Interviewer: The target is an HPr family phosphocarrier protein from Lentisphaerota.

Target sequence: MVAKKVVIKNRAGIHCRPSSAIMAEVDKFPDVSFELRAESGTASMHSILELLALGLQQGDEATLQATGKNEAEAIEIIAAAFEREYDFPPQN

Starting nanobody, numbered sequentially along the chain: EVQLVESGGGLVRAGGSLRLSCAASLRSPSLRISAMGWFRQDPGKEREFVAAIVWSNGVTSYPDSVKGRFTISKDNARNAVYLQMNNLKPEDTAVYYCAVDVLRRGYPRAEDYWGQGTQVTVSS

Backbone model:
């Protein structure tokens, strides 16, 4: 098991579109389980509604945990997905 | 394997209230609910998250656009969620979709199921 802190960079937080994109990356690692721990709670990265229920906003910190085969490589890829911008441009 | 039955939509004046209901039928003993929630969509726009509730611990989340006006709740015995929508505004007009994430025993990835949608129209 490895863990990595992430800081949410997306201006609108982790809403539907970022959540779907992140989970598509998670699907590439079927032998790795991911969990995200935040102030508001813990979510399995394998449920979009659990992830959305955390209510992550820009600037929020969370701890990503990965357990499984090639967990060290997988966690870096998923952490990068969490810190990516998805809402360009930021207004309207 | 999973069926969702939505109800409660309709036409209401601004400032009014509506309560949406959604019940999930799980057709296999290997399935369990992970979370349920509500989304909404206007024609020509992206689907918007409205509310979610985690089944195991009752944690809820809402976007700022509805926080304080909408409340999601659940009934574990009925596998149902409810969305209480108060102080409705014309911009709340949309098709509202119920969603459920289910887990199958032995499988780590949740499967998403969606309802057919129910229209909510808020007039001034």
């Amino acid at each position: 098991m490895v863990a990595k802190k992430v800081v949410i960079k997306n201006r609108a937080g982790i809403h539907c579109r970022p959540s779907s994109a992140i989970m598509a990356e998670v699907d590439k690692f079927p032998d790795v389980s991911f969990e995200l721990r935040a102030e508001s709670g813990t979510a399995s990265m394998h449920s979009i509604l659990e992830l959305l229920a955390l209510g992550l906003q820009q600037g929020d910190e969370a701890t990503l945990q990965a357990t499984g085969k090639n967990e060290a490589e997988a966690i870096e890829i998923i952490a990068a997905a969490f810190e990516r911008e998805y809402d360009f441009p930021p207004q309207n | 394997e999973v069926q969702l039955v939505e109800s409660g939509g309709g036409l209401v004046r601004a400032g009014g209230s509506l309560r949406l209901s959604c019940a999930a039928s799980l057709r296999s003993p290997s399935l369990r609910i992970s979370a349920m929630g509500w989304f909404r969509q206007d024609p020509g726009k992206e689907r918007e998250f409205v509310a979610a509730i985690v089944w195991s611990n009752g944690v809820t989340s809402y976007p700022d656009s509805v926080k304080g006006r909408f409340t999601i709740s659940k009934d574990n015995a009925r596998n149902a969620v409810y969305l209480q929508m108060n102080n409705l505004k014309p911009e709340d007009t949309a098709v509202y979709y119920c969603a459920v994430d289910v887990l199958r025993r032995g499988y780590p990835r949740a499967e998403d199921y969606w309802g057919q949608g129910t229209q909510v129209t808020v007039s001034s």

Every structure and binding outcome here is computed rather than measured.

Is the nanobody mutant Arg109Glu likely to gain or lose affinity?

Designer: It is predicted to lose affinity. Arg109, in the binder's CDR3, lies against Asp27 on a target helix and forms a salt bridge with it. Glutamate would put a negative charge beside another, probably trading attraction for repulsion. The mutant has no reliable pose, so the starting nanobody remains the working design.

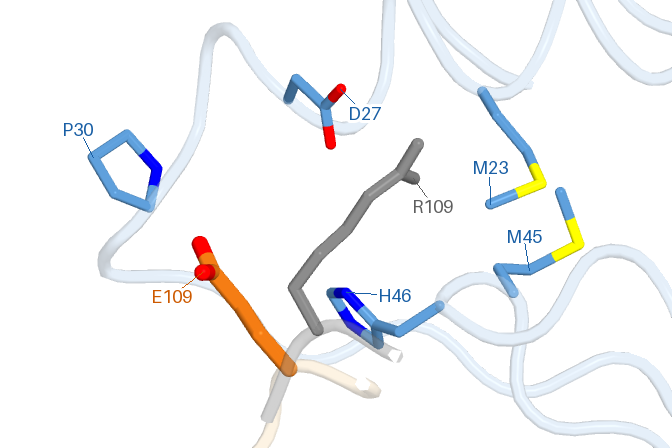
Arg109Glu near target Met23, Asp27 and His46, with the old side chain gray, the new one orange and target residues blue. These views use one predicted model apiece and draw its polar contacts as dashes; only those that persist from model to model count as bonds in the text.

Interviewer: Which direction does binding move with Ser34Ala + Asp101Asn + Ala110Leu?

Designer: Downward, in the prediction. The binder's Ser34, in CDR1, hydrogen-bonds to target Ser47 and Glu50, which alanine's side chain cannot do. In CDR3, Asp101 bonds to target Ser47 and the backbone of Ile48 and Leu49, while Ala110 fits against Ser47 and pairs backbones with His46. Removing the aspartate's charge or enlarging the alanine could also hurt. With three changes and no dependable pose, the cause stays open.

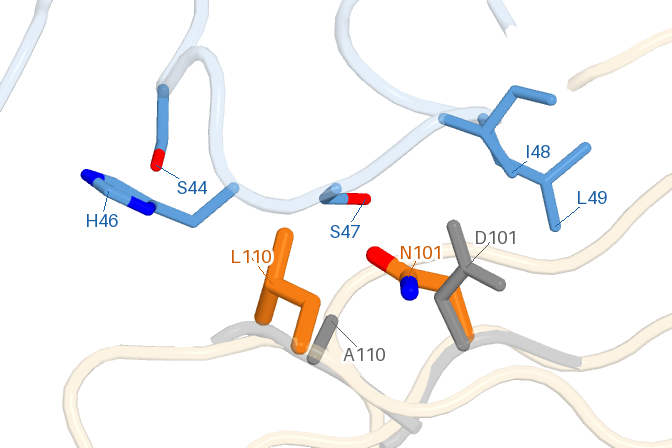
Asp101Asn and Ala110Leu, laid onto the earlier pose, beside target His46, Ser47, Ile48 and Leu49.

Interviewer: Is Val59Thr + Asp101Trp + Arg109Phe worth synthesizing for tighter binding?

Designer: No, it is expected to bind worse, and its placement on the target is uncertain. Val59, in the binder's CDR2, only grazes target Ser40 and Ala53, and threonine is similar in size. Tryptophan cannot reproduce Asp101's hydrogen bonds, and phenylalanine cannot form Arg109's salt bridge. Either loss is a plausible cause, but neither is isolated.

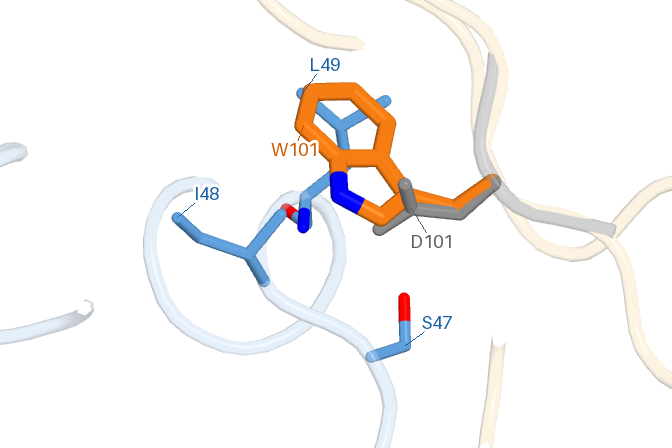
Asp101Trp, laid onto the earlier pose, beside target Ser47, Ile48 and Leu49.

Interviewer: Is Val59Asn tolerated without loss of affinity?

Designer: Yes, with predicted affinity about unchanged. Asparagine skims target Ser40 and Gly41 where valine skimmed Ser40 and Ala53, and the binder's Asp101 now also rests against Ser47. The new amide finds no hydrogen-bond partner, so one weak contact seems to replace another. Valine stays.

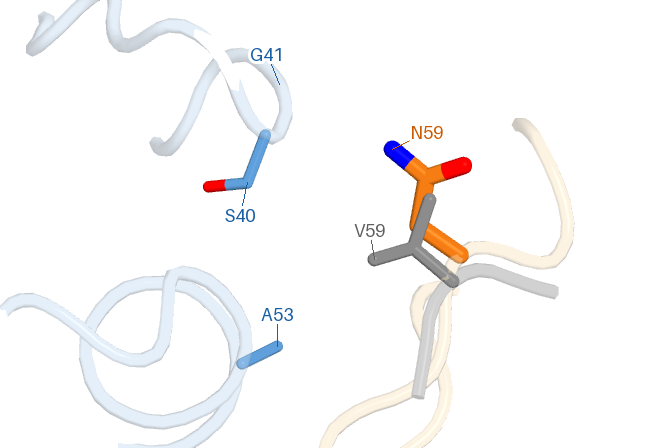
Val59Asn beside target Ser40, Gly41 and Ala53.

Interviewer: How would you characterise the effect of Val59Leu?

Designer: Very favourable: modelled binding improves greatly. Leucine reaches farther than valine and settles against target Ser40, Ala53 and Leu54, apparently filling space that valine leaves open. Elsewhere, the binder's Ala35 gains contact with target Glu50, and Asp101 with Ser47. This becomes the working design.

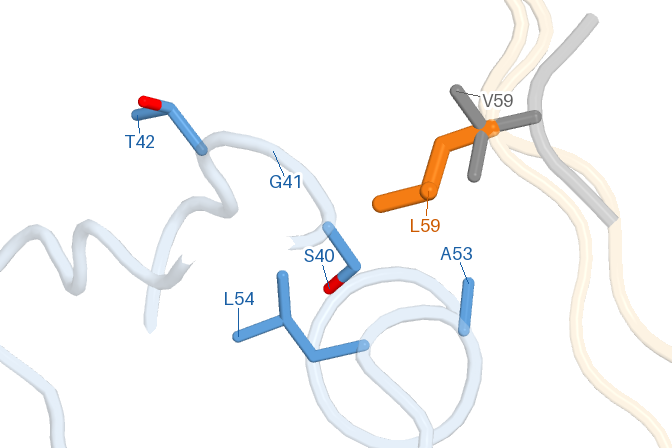
Val59Leu beside target Ser40, Ala53 and Leu54.

Interviewer: Does Val54Asn + Leu59Ser + Leu103Pro weaken binding?

Designer: No, it is predicted to strengthen it. In CDR2, Val54 lay against target Glu50, whereas Asn54 hydrogen-bonds to the backbone of Thr42 on a target strand. Ser59 gives up leucine's packing but bonds to the backbone of target Ser40. Neither Leu103 nor Pro103, in CDR3, makes lasting contact. The binder's Ser34 now leans on Glu50 without bonding to it, and framework contact with target Cys16 passes from Phe39 to Phe49.

Exposed backbone groups suit small polar side chains, which may explain the gain, though no single mutation can take the credit. All three enter the working design.

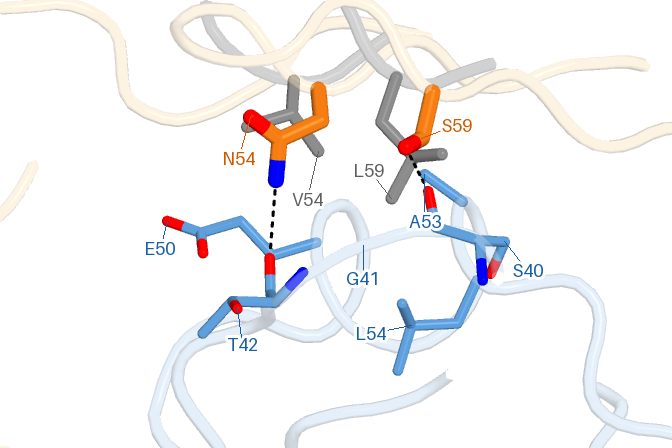
Val54Asn and Leu59Ser beside target Ser40, Thr42, Glu50 and Ala53.

Interviewer: Would Gly37Ala + Ala52Gly + Asp101Thr gain or lose affinity?

Designer: It is predicted to lose a great deal, with no trustworthy pose. Gly37, in the binder's CDR1, brushes target Leu49, so an added methyl might crowd it. Glycine at 52 removes the CDR2 methyl that meets target Leu52 and Ala53. Threonine at 101 is shorter than aspartate and uncharged, probably a poor match for the backbone of Ile48 and Leu49. Any of these could contribute.

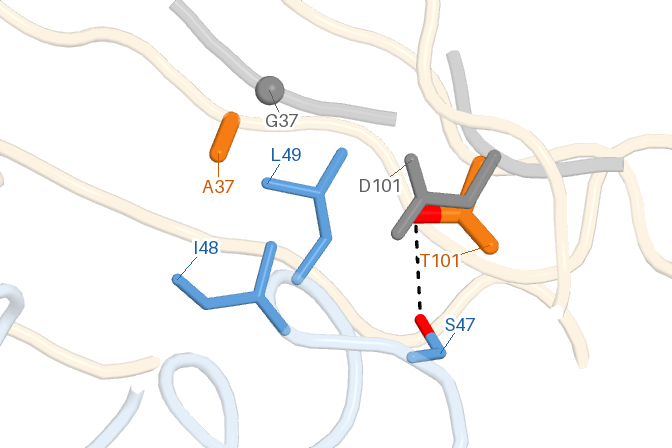
Asp101Thr and Gly37Ala beside target Ser47, Ile48 and Leu49.

Interviewer: Which way does binding go with Tyr107Ser?

Designer: Computed binding goes down. Neither side chain at this CDR3 position holds a consistent contact with the target, and the binder's Arg109 even gains one with target His46. The contacts don't explain the drop. Tyrosine stays in the working design.

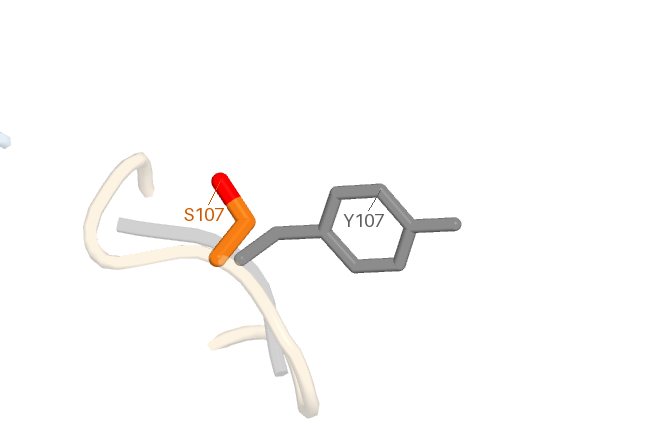
Tyr107Ser, with no target residue close enough to be drawn.

Interviewer: Would Ser34Arg + Ile53Tyr + Val100Ile be worth making for tighter binding?

Designer: No, it is expected to bind far worse, and no credible pose emerges. The binder's Ser34 bonds to target Ser47 and touches Glu50. Arginine could complement that glutamate's charge, but may be too long for the space. Ile53 in CDR2 and Val100 in CDR3 lie just within reach of target Ala53 and Leu49, respectively, and both grow larger. Crowding is plausible, though I cannot say where.

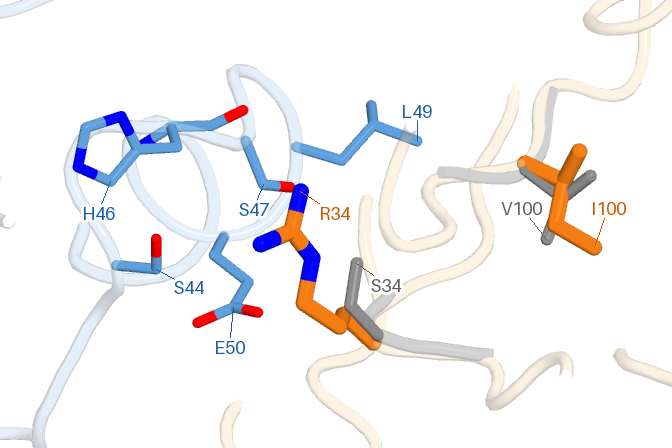
Ser34Arg and Val100Ile, laid onto the earlier pose, near target Ser47, Leu49 and Glu50.

Interviewer: Does the nanobody tolerate Pro108Ser?

Designer: Yes, predicted affinity holds about level. Pro108, in CDR3, rests against His46 in a target loop. Serine replaces that packing with a hydrogen bond from its own backbone to His46, apparently an even exchange. The working design keeps proline.

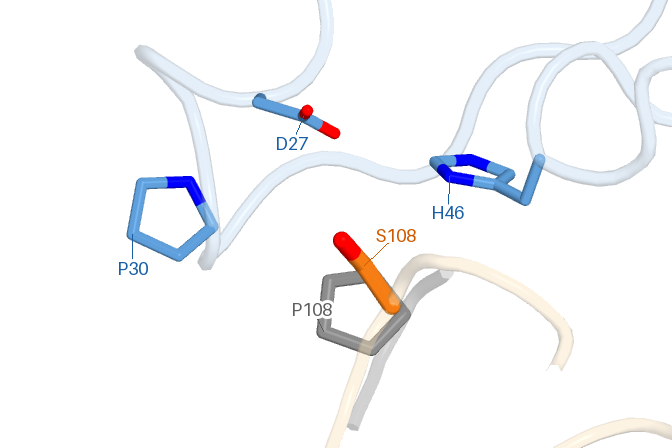
Pro108Ser near target Asp27, Pro30 and His46.

Interviewer: What is the effect of Tyr107Ser + Pro108Ser + Asp112His?

Designer: Favourable: modelled binding improves. Where Tyr107 had no stable contact, Ser107 bonds to the backbone of target Pro30 and uses its own backbone to bond to His46. Ser108 only grazes His46. Also in CDR3, His112 lies against target Leu49, whereas Asp112 just skimmed Ile48. The binder's Ser34 switches its hydrogen bond from Ser47 to Glu50.

Alone, Tyr107Ser was predicted to hurt and Pro108Ser to be neutral, so context matters. Removing proline may let the loop rearrange, or histidine may suit the hydrophobic surface better than aspartate. This combination becomes the working design.

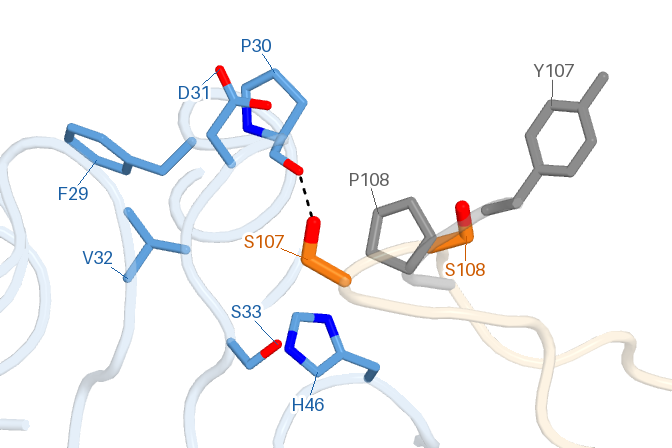
Tyr107Ser and Pro108Ser, with the old binder laid onto the new pose, near target Pro30 and His46.

Interviewer: Does Asp101Lys weaken binding?

Designer: Yes, sharply, according to the prediction, and the pose becomes unreliable. The binder's Asp101 bonds to target Ser47 and the backbone of Ile48 and Leu49, where a helix begins. Such sites expose backbone NH groups that favour a negatively charged acceptor. Lysine is long, positive and a donor. This reading fits the losses in the mutants carrying asparagine, tryptophan or threonine here, although those had other mutations too.

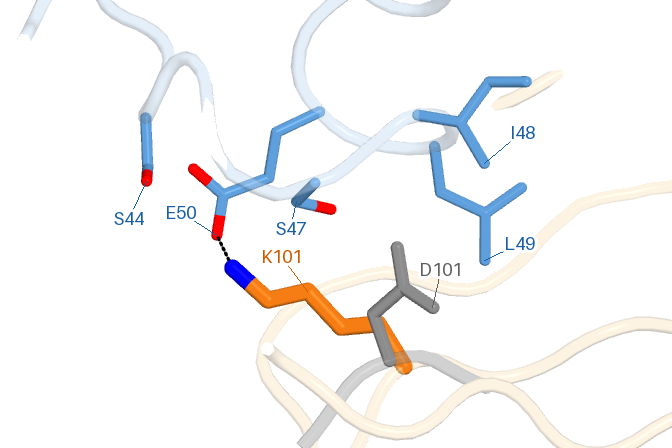
Asp101Lys beside target Ser47, Ile48 and Leu49.

Interviewer: Is Ala52Ile likely to raise or lower affinity?

Designer: It is predicted to lower it greatly. The binder's Ala52 sits against Leu52 and Ala53 on the target helix. Isoleucine is also hydrophobic, but its branched bulk probably holds the surfaces apart. That remains an inference, since the mutant has no convincing pose.

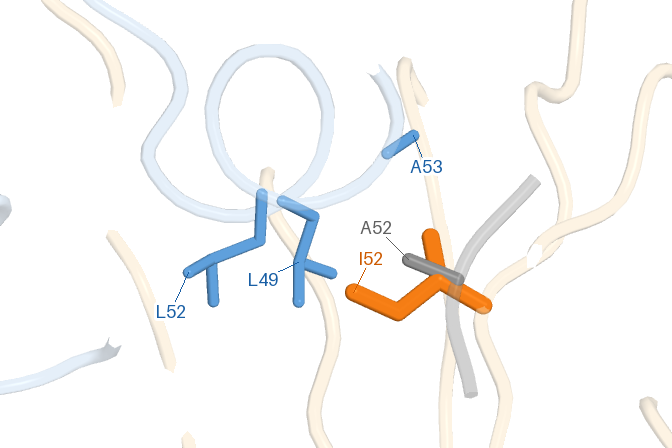
Ala52Ile beside target Leu49, Leu52 and Ala53.

Interviewer: Where does binding move with Ser34Asp + Gly37Asp + Ser107Glu?

Designer: Steeply downward in the prediction, with no settled pose. On the binder, Asp34 would face target Glu50, a like charge, where serine made a hydrogen bond. Asp37 would bring a charge close to hydrophobic Leu49. Glu107 loses the hydroxyl that bonds to the backbone of target Pro30. Each looks unsuitable, but their effects cannot be separated.

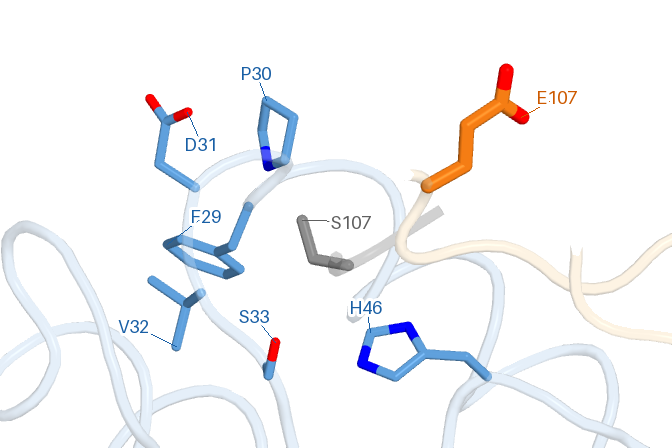
Ser107Glu, laid onto the earlier pose, near target Pro30, Asp31 and His46.

Interviewer: For tighter binding, is Thr60Val + Val100Ile + Ser107Tyr worth synthesizing?

Designer: Probably not, as predicted binding is about unchanged. The binder's positions 60, in CDR2, and 100 still make only glancing contact with target Ala53 and Leu49. Tyr107 loses serine's bonds to Pro30 and His46, but neighbouring Ser108 now bonds to His46 through both backbone and side chain, perhaps compensating. Ser107 therefore looks replaceable in this setting. The working design stands.

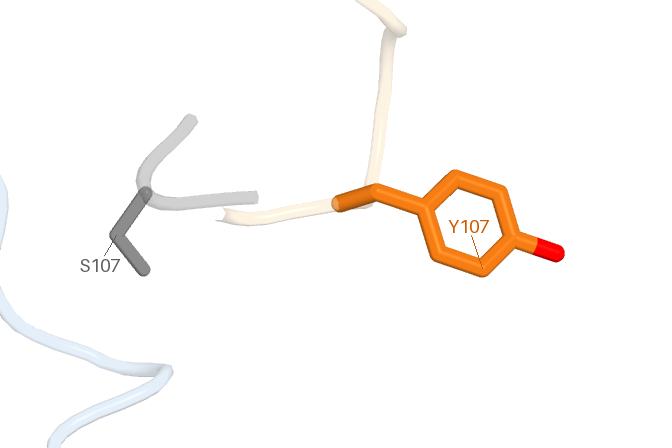
Ser107Tyr, with the old binder laid onto the new pose and no target residue close enough to be drawn.

Interviewer: Is Asn54Asp + Ser59Phe + Ala110Ser tolerated?

Designer: No, much of the predicted affinity is lost. The binder's Asp54 gives up the bond to the backbone of target Thr42 and places a negative charge near Glu50. Phe59 touches Ser40 without serine's hydrogen bond. Ser110 still meets Ser47 but loses the backbone pairing with His46. The binder also loses Ser107's bonds and Phe49's contact with Cys16. Repulsion and lost hydrogen bonds probably share the blame.

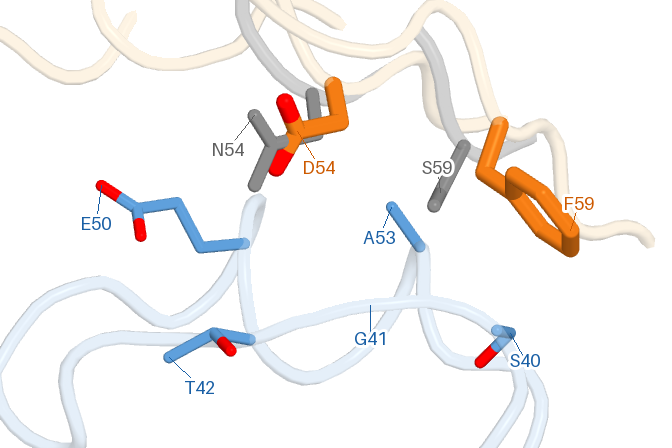
Asn54Asp and Ser59Phe beside target Ser40, Thr42 and Glu50.

Interviewer: How would you describe the effect of Asn54Val?

Designer: Very unfavourable: computed binding suffers badly. Valine cannot bond to the backbone of target Thr42 and only brushes Glu50 and Ala53. The binder's Ser59 also loses its bond to Ser40, while Ser34 and Ala35 lose packing against Glu50. New contacts from Phe39 to Leu52, Ser108 to His46 and Arg109 to the Met23 backbone do not make up for this. Valine served in earlier designs, but in this one Asn54 appears to hold CDR2 in place, so it stays.

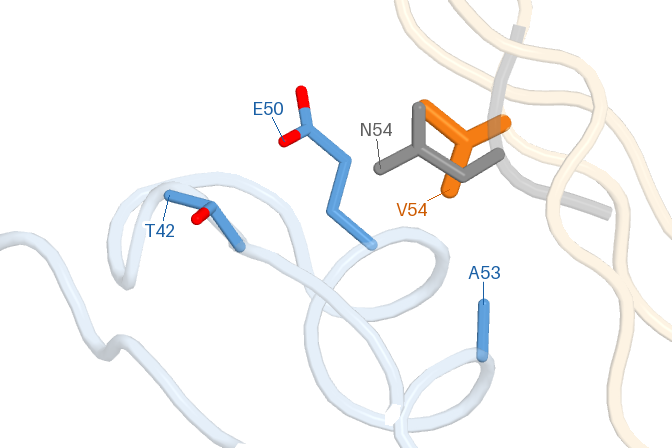
Asn54Val beside target Thr42, Glu50 and Ala53.

Interviewer: Which design is best overall?

Designer: The one carrying Val54Asn + Val59Ser + Leu103Pro + Tyr107Ser + Pro108Ser + Asp112His. It is predicted to bind far better than the start, with a confidently modelled interface.

Its sequence: EVQLVESGGGLVRAGGSLRLSCAASLRSPSLRISAMGWFRQDPGKEREFVAAINWSNGSTSYPDSVKGRFTISKDNARNAVYLQMNNLKPEDTAVYYCAVDVPRRGSSRAEHYWGQGTQVTVSS

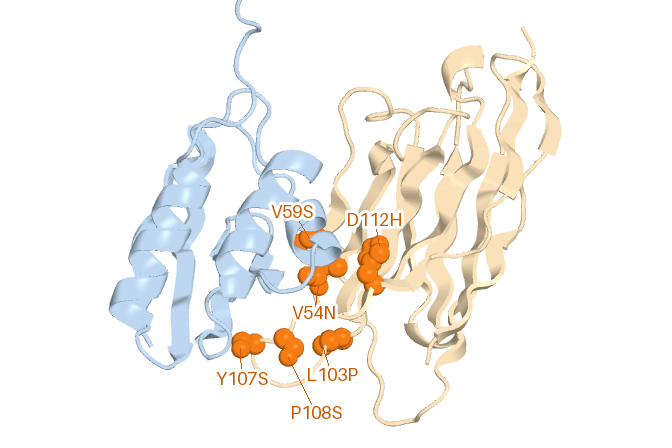
The whole final complex, with the target pale blue, the binder pale orange and side chains that differ from the start as orange spheres.

Interviewer: What does this target want from a binder?

Designer: The predictions favour Asp101 capping the target helix at Ser47, Ile48 and Leu49, and a positive Arg109 opposite Asp27. Along that helix, the binder's Ala35, Phe39, Phe49 and Ala52 cover target Leu49, Leu52 and Ala53, with Ser61 bonding to the Leu52 backbone and Ser34 to Glu50.

In CDR2 they favour a neutral hydrogen-bonding asparagine at 54 for the target's Thr42 backbone, paired with serine at 59 for Ser40, although leucine packs well at 59 alongside Val54. In CDR3, Ala110 pairs backbones with target His46 and His112 meets Leu49, while 107 and 108 allow some variation depending on their neighbours.

They argue against replacing Asp101, adding bulk at 52 or placing a negative charge opposite target Asp27. Acidic side chains near Glu50 and anything larger than glycine at binder position 37 also look risky, though that evidence comes only from combined mutations.